Designing a nanobody against a legumin type B-like protein

The target is a legumin type B-like protein from Pentapetalae, possibly a single domain of it. Legumins are seed storage proteins. The site is a stretch of beta strands and neighboring loops.

Target sequence: METDLSPKLAKKVYGGDGGAYYAWCPEELPMLRQGNIGAAKLALEKNGFALPRYSDSAKVAYVLQGSGVAGVVLPEKEEKVVAIKKGDAIALPFGVVTWWYNKEDTELVVLFLGDTKTGHKAGSFTDFYLTGSNGIWRCARY

Starting nanobody: DVQLQASGGGSVQAGGSLRLSCVASQNISSFDAMGWYRQVPGSQRERVALILMGQPFLAGSVEGRFTISRDNAKNSIYLQMNNLKPEDSAVYYCRAYSRNPYWGQGTQVTVSS

Here is the predicted structure of the unmutated complex.
Amino acid sequence: METDLSPKLAKKVYGGDGGAYYAWCPEELPMLRQGNIGAAKLALEKNGFALPRYSDSAKVAYVLQGSGVAGVVLPEKEEKVVAIKKGDAIALPFGVVTWWYNKEDTELVVLFLGDTKTGHKAGSFTDFYLTGSNGIWRCARY
Amino acid sequence: DVQLQASGGGSVQAGGSLRLSCVASQNISSFDAMGWYRQVPGSQRERVALILMGQPFLAGSVEGRFTISRDNAKNSIYLQMNNLKPEDSAVYYCRAYSRNPYWGQGTQVTVSS
């Protein structure tokens, strides 16, 4: 089968009043599945909050735009809360819980790239939310 | 249903201090965030303080003068207001946030010149 190399836009996976989460899907980009690469981005408006979540994949987070605050909880460790700004990268090992908050006027955009070999679906991140977010909203505005 | 009871308002001279309290009817550790808003007549409510994931965030206009804190054992949050100015006069509202926002009744703060 001929590989489609056409560039694709990320598709919205979930959102809310405070922002949205987008992913590049292996259905449209089959090389992600083949290479076990996940790609996604988070966009938070002013006062947007991405609820605490855990991923089935290790990732690097890279701040494409804006600034904000990230909470990072490693297994059996106390939470670290860090300021982040455009150009910053954070390593997110497997098992980490993260949350993200934008207190600034500029939209916060964070790119996630990671290894999906240990994940549930090749080429996709599977995220789990600690608050039991079975409802419509996975990003909030505070 | 969540009930929030705000108290501690009153009249004070400029430069004085007040401490507002907000008591919740349920365990406040179940909320993602709690905070304080204020409103003067004819204006929208503005957020002055927020505790989100245990982290305090203050509005620029009150930073350095106000402190927000949380006491889980008393199901309460507090707003310590120091070096009060006449422009801090407003009705102060407590808010708790999970999936749905909950508001308390307001408590009046009046700061005299």
């Amino acid at each position: 089968m001929e590989t489609d190399l056409s560039p694709k836009l990320a598709k919205k996976v979930y959102g809310g009043d405070g922002g949205a989460y987008y992913a590049w899907c292996p259905e449209e980009l089959p090389m992600l599945r083949q290479g076990n690469i996940g790609a996604a981005k988070l966009a938070l408006e002013k006062n947007g909050f991405a609820l605490p979540r855990y991923s089935d994949s290790a990732k690097v987070a890279y701040v494409l735009q804006g600034s904000g605050v990230a909470g990072v909880v490693l297994p059996e460790k106390e939470e670290k809360v860090v300021a982040i700004k455009k150009g910053d990268a954070i390593a997110l090992p497997f098992g980490v819980v993260t949350w993200w908050y934008n207190k600034e006027d500029t939209e916060l955009v964070v790119l996630f790239l990671g290894d999906t070999k240990t994940g549930h679906k090749a080429g996709s991140f599977t995220d789990f939310y600690l608050t039991g977010s079975n409802g419509i909203w996975r990003c909030a505005r505070y | 249903d969540v009930q929030l009871q705000a108290s501690g308002g009153g009249s004070v001279q400029a430069g004085g201090s007040l401490r507002l309290s907000c008591v919740a009817s349920q365990n406040i550790s179940s909320f993602d965030a709690m905070g304080w808003y204020r409103q003067v007549p004819g204006s929208q409510r503005e957020r002055v303080a927020l505790i989100l994931m245990g982290q305090p965030f203050l509005a620029g206009s009150v930073e350095g003068r106000f402190t927000i804190s949380r006491d889980n054992a008393k199901n309460s949050i507090y707003l310590q207001m120091n070096n009060l100015k006449p422009e801090d006069s407003a009705v102060y509202y407590c808010r708790a946030y999970s999936r749905n926002p909950y508001w308390g009744q307001g408590t009046q703060v009046t700061v005299s010149s």

Every structure and binding outcome here comes from computational prediction, not measurement. Numbering is sequential along each chain and follows no antibody scheme. Replaced residues always belong to the nanobody, and each variant is built on and compared with the current lead.

At the start, nanobody residues from all three CDRs and the framework gather around target Y142, while CDR2 also lies against target F49, W99 and Y101.

The first variant, M34->Y in CDR1, performs about like the starting design in silico and is not kept. Neither side chain makes steady contact with the target.

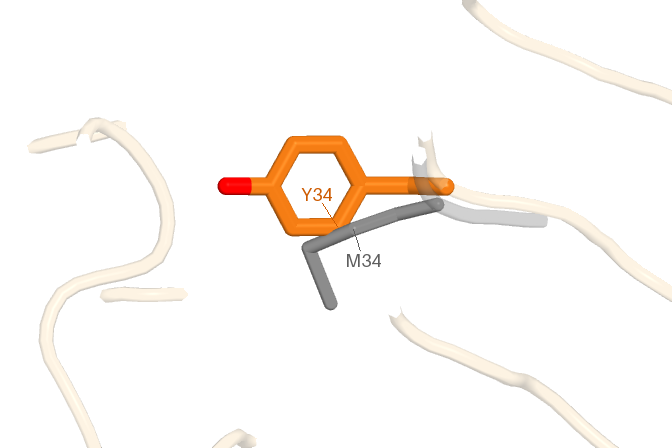
M34->Y, with no target residue near enough to draw; close-ups show old side chains in gray, new ones in orange and target residues in blue. Throughout, dashed lines are the polar contacts of just the one model drawn; some don't hold up in repeat predictions, and the text doesn't count them.

L52->E in CDR2 underperforms by a wide margin. The leucine rests against target F49, Y101 and Y142, whereas the glutamate variant cannot be placed reliably. Burying a charge among aromatic rings is probably costly.

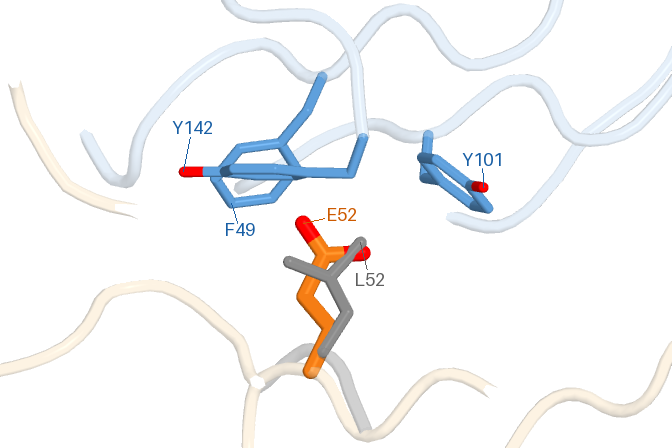
L52->E overlaid on the earlier pose, with target F49, Y101 and Y142.

L52->I greatly outperforms in silico and becomes the current lead. The nanobody shifts, and isoleucine meets target F49, P52 and W99. Nanobody A33 and L50 leave target Y142, and R47 loses its hydrogen bond to target Y101. In exchange, the nanobody's S30 backbone bonds to target T131, and D32 settles against target L51 and P52. The gain may owe more to this new seating than to isoleucine itself.

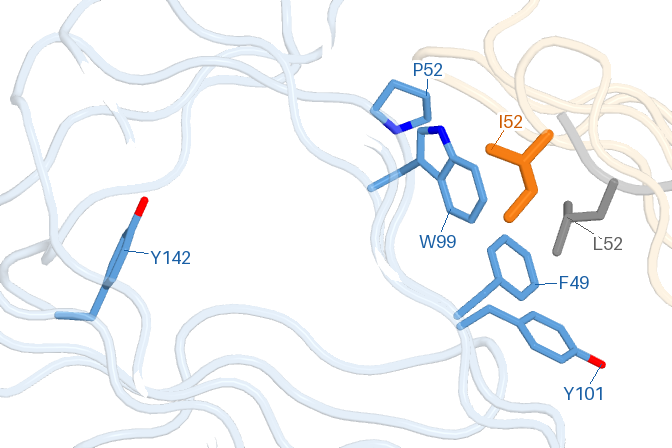
L52->I with target F49, P52, W99, Y101 and Y142.

Together, D32->Y and Y97->R underperform badly. Position 32 loses its hydrogen bonds to target T131, and position 97 trades packing on target F49 and L51 for a salt bridge with target D17 and contacts with R141 and Y142. The nanobody slides back toward target Y142, and the new charge pair apparently cannot compensate.

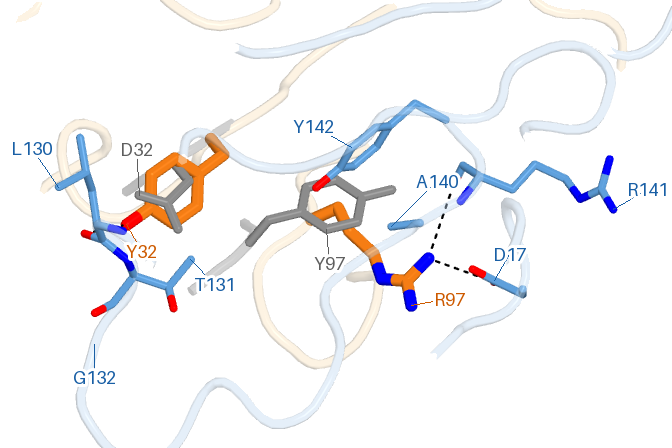
D32->Y and Y97->R with target D17, T131, R141 and Y142.

The CDR2 pair M53->G and F57->I also falls far short of the current lead. Methionine covers target P52, V73, W99 and L130, while glycine only grazes the surface. Isoleucine keeps target W99 and Y101 but misses V69. Both replacements shrink the hydrophobic contact, a likely cause.

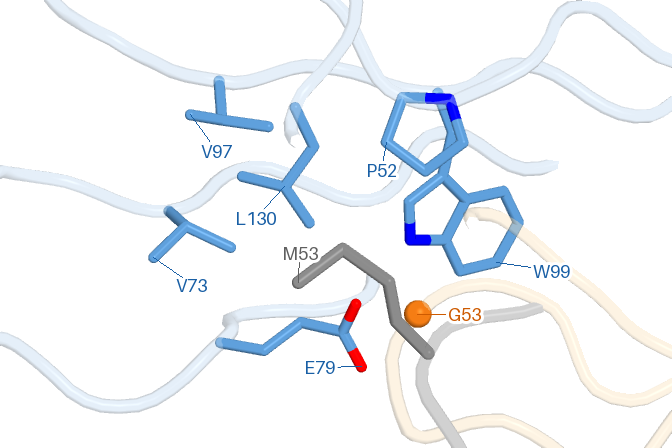
M53->G with target P52, V73, W99 and L130.

R95->Y with R99->H in CDR3 underperforms severely, and no dependable pose emerges. In the current lead, R95 forms a salt bridge with target D17 and R99 leans on target S133. Tyrosine cannot supply that charge, which may explain the drop, though the replacements are not separated.

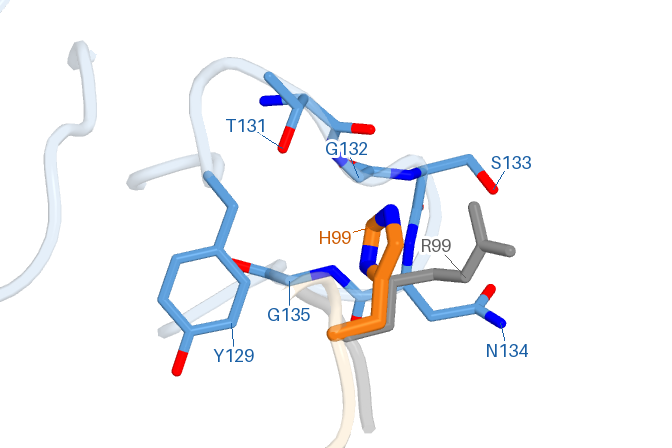
R99->H overlaid on the earlier pose, with target Y129 and the T131 to G135 loop.

With S98->R, the variant performs far worse in silico. Serine only brushes target Y129 and T131, and the arginine variant has no trustworthy placement. Crowding is possible, but the contacts do not establish a cause.

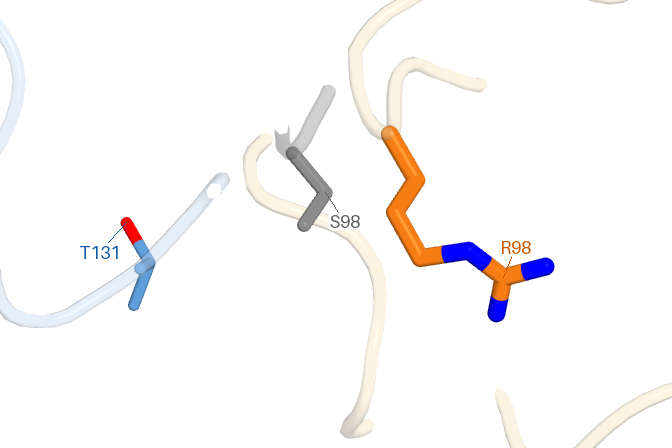
S98->R with target T131.

R99->I leaves predicted performance essentially level and is not adopted. Isoleucine retains target S133 and adds Y129, while the nanobody loses the S30 bond to target T131 and D32's contact with target L51. The arginine's charge seems dispensable.

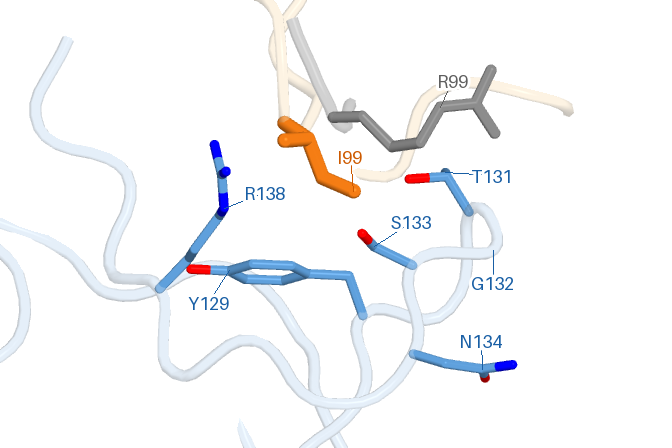
R99->I with target Y129, S133 and neighboring residues.

L58->E plus R99->S roughly matches the current lead, which stays. Position 58 has no steady partner before or after, and serine gives up target S133 to skim T131 and G132. Position 99 evidently tolerates a small side chain.

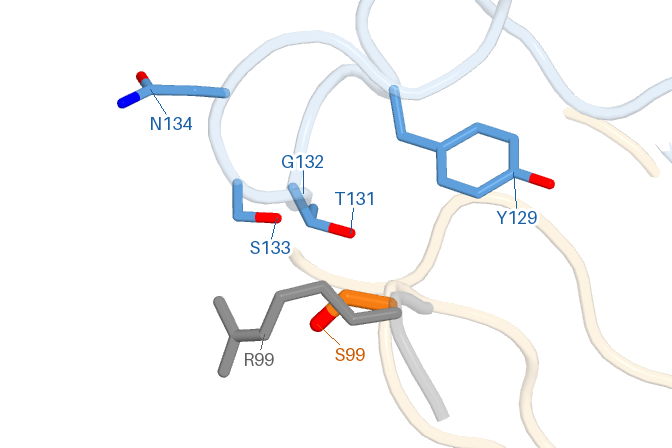
R99->S with target Y129, T131, G132 and S133.

G54->N with R99->A outperforms in silico, and both are carried forward. Asparagine comes just within reach of target E79, where glycine had no steady contact, and alanine packs against target Y129 instead of S133. Nanobody M53 also exchanges target L130 for E79. Either replacement could be responsible.

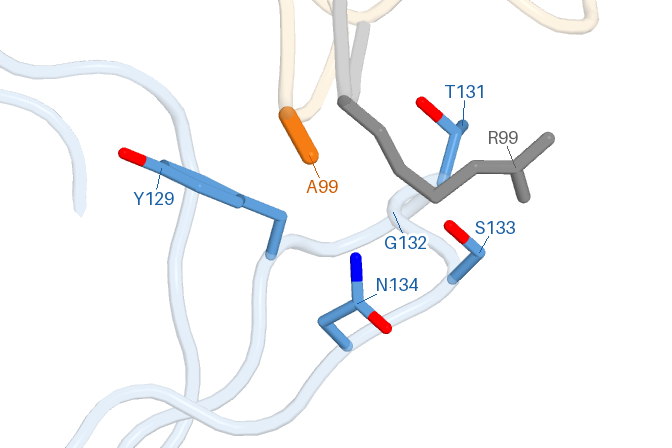
R99->A with target Y129 and the T131 to N134 loop.

Next, D32->L and F57->T underperform sharply. Leucine touches target P52 and L130 but forms none of aspartate's hydrogen bonds to T131. Threonine keeps only target Y101, losing V69 and W99, and nanobody R95 parts from target D17. Polar anchoring and aromatic packing weaken together, so either may matter.

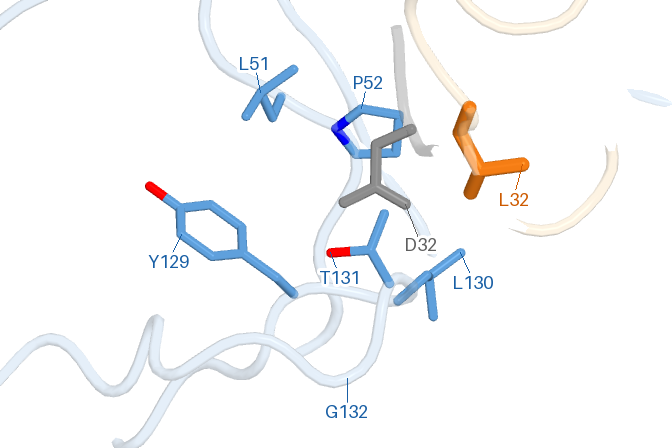
D32->L with target L51, P52, L130 and T131.

A large drop in silico follows D32->S with I52->T. Serine hardly reaches target T131. Threonine holds target F49 and W99 and bonds to E79, but loses P52, while nanobody M53 slips off target P52 and V73. New polar contacts seem a poor trade for those lost.

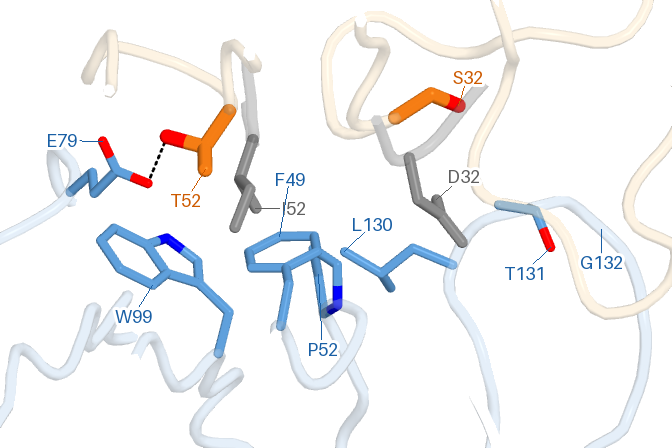
D32->S and I52->T with target F49, P52, E79, W99 and T131.

S29->Y combined with I52->E underperforms heavily, leaving the pose uncertain. S29 makes only glancing contact with target T131, whereas I52 sits against target F49, P52 and W99. Glutamate is the likelier cause, given its earlier result alone at this position.

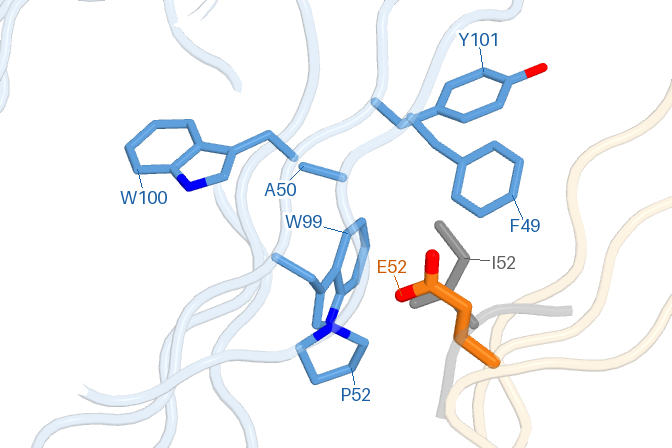
I52->E overlaid on the earlier pose, with target F49, P52, W99 and Y101.

D32->R and Y97->H plainly underperform the current lead. Histidine preserves tyrosine's contacts with target F49 and L51, while arginine lies on target P52 and L130 without bonding to T131. Those missing hydrogen bonds are a plausible, though not isolated, cause.

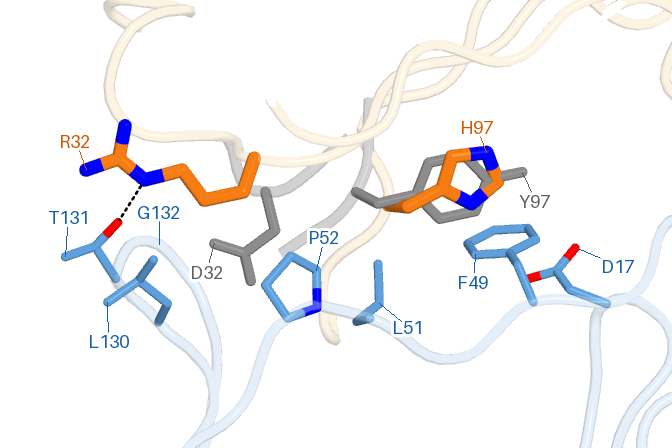
D32->R and Y97->H with target F49, L51, P52, L130 and T131.

The variant carrying L50->T and F57->I trails far behind in silico. Position 50 keeps target F49 but loses Y101, and position 57 again loses target V69. Nanobody Q55 gains a hydrogen bond to target E79, but this apparently does not offset the thinner hydrophobic cover.

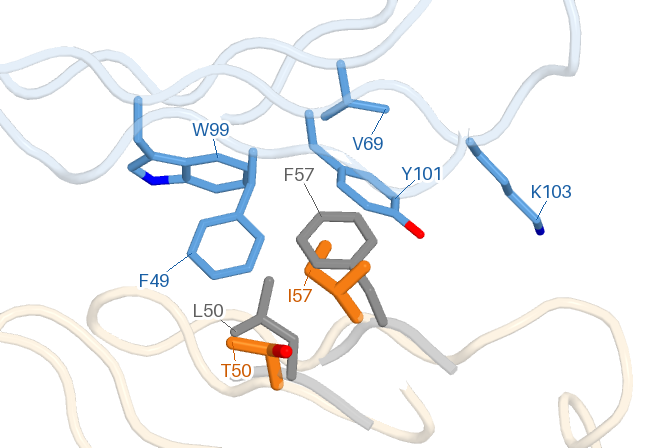
L50->T and F57->I with target F49, V69, W99 and Y101.

I52->L with P101->S outperforms in silico and becomes the current lead. Leucine keeps target F49, P52 and W99 and adds L51 and Y101, while nanobody Q55 bonds to target E79. Position 101 makes no steady contact either way, although an indirect effect is possible. Leucine, the starting residue, appears to fit well in the shifted pose, so the preference here probably depends on context.

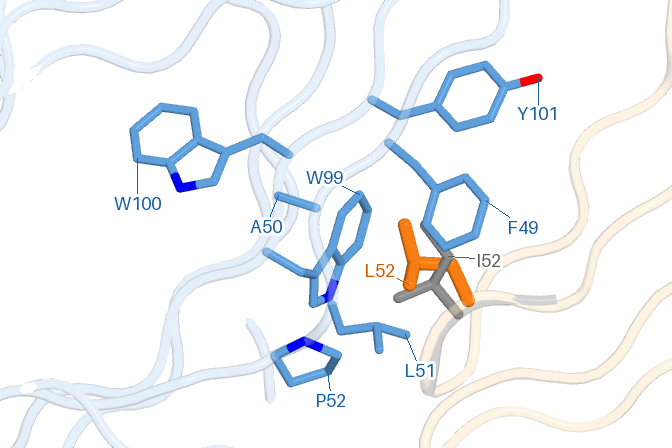
I52->L with target F49, L51, P52, W99 and Y101.

M34->Y with L58->Y makes no appreciable difference in silico, and neither is retained. Position 34 still lacks a steady partner, and the tyrosine at 58 merely grazes target Y101, where leucine had no lasting contact.

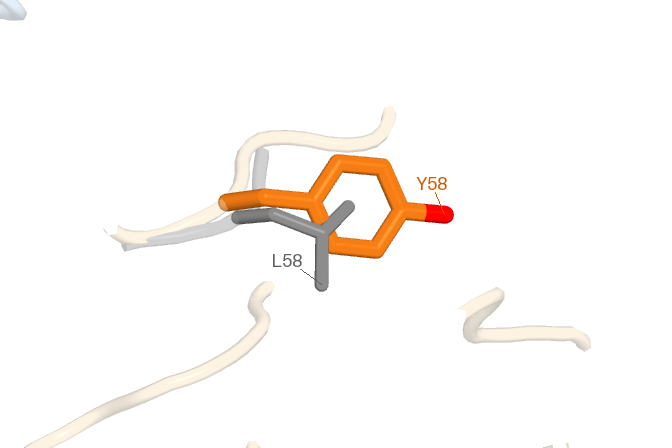
L58->Y, with no target residue near enough to draw.

N54->K and Y97->R underperform by a large margin, with no reliable pose. In the current lead, N54 hydrogen bonds to target E79 and Y97 packs against target F49 and L51. Lysine might seem suited to a glutamate partner, but both variants with arginine at 97 fare badly, suggesting that losing the ring is costly.

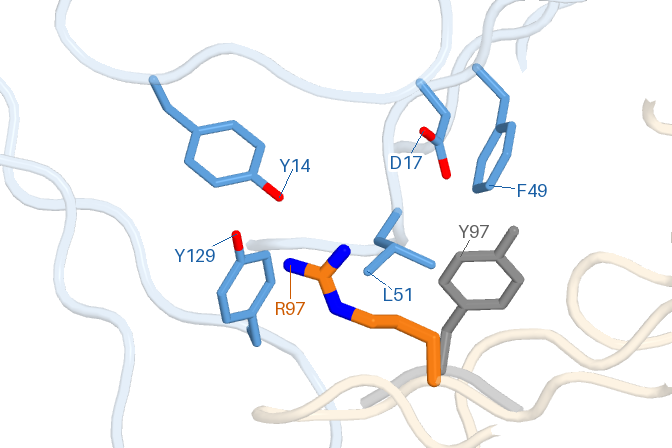
Y97->R overlaid on the earlier pose, with target D17, F49, L51 and Y129.

The best design overall is the lead produced by I52->L and P101->S. It far outperforms the starting nanobody in silico, and its interface is predicted with confidence. Because position 52 returns to leucine, it differs from the start only by G54->N, R99->A and P101->S.

Final nanobody: DVQLQASGGGSVQAGGSLRLSCVASQNISSFDAMGWYRQVPGSQRERVALILMNQPFLAGSVEGRFTISRDNAKNSIYLQMNNLKPEDSAVYYCRAYSANSYWGQGTQVTVSS

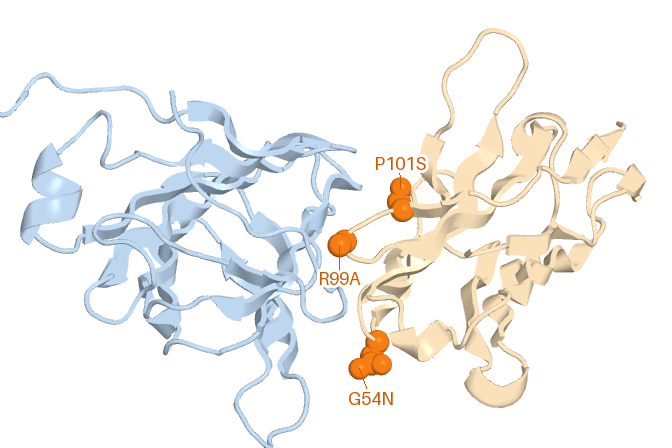
The final complex, with the target pale blue, the nanobody pale orange and side chains that differ from the start as orange spheres.

The predictions favor a hydrophobic CDR2 spread across target F49, P52, V69, V73, W99 and Y101. On the nanobody, this means leucine or isoleucine at 52, leucine at 50, methionine at 53 and phenylalanine at 57, with a ring at 97 against target F49 and L51. Around that core, they favor polar partners: nanobody D32 and the S30 backbone for target T131, N54 and Q55 for target E79, R95 for target D17, and R47 for the backbone of target N47. Much of this evidence comes from paired replacements, so individual contributions remain inferred.

Nanobody positions 34 and 58 appear permissive, and 99 accepts several side chains, with alanine beside target Y129 in the best design. The predictions argue against glutamate at 52, arginine at 97 or 98, smaller side chains at 50, 53 or 57, and giving up D32's hydrogen bonds or R95's salt bridge.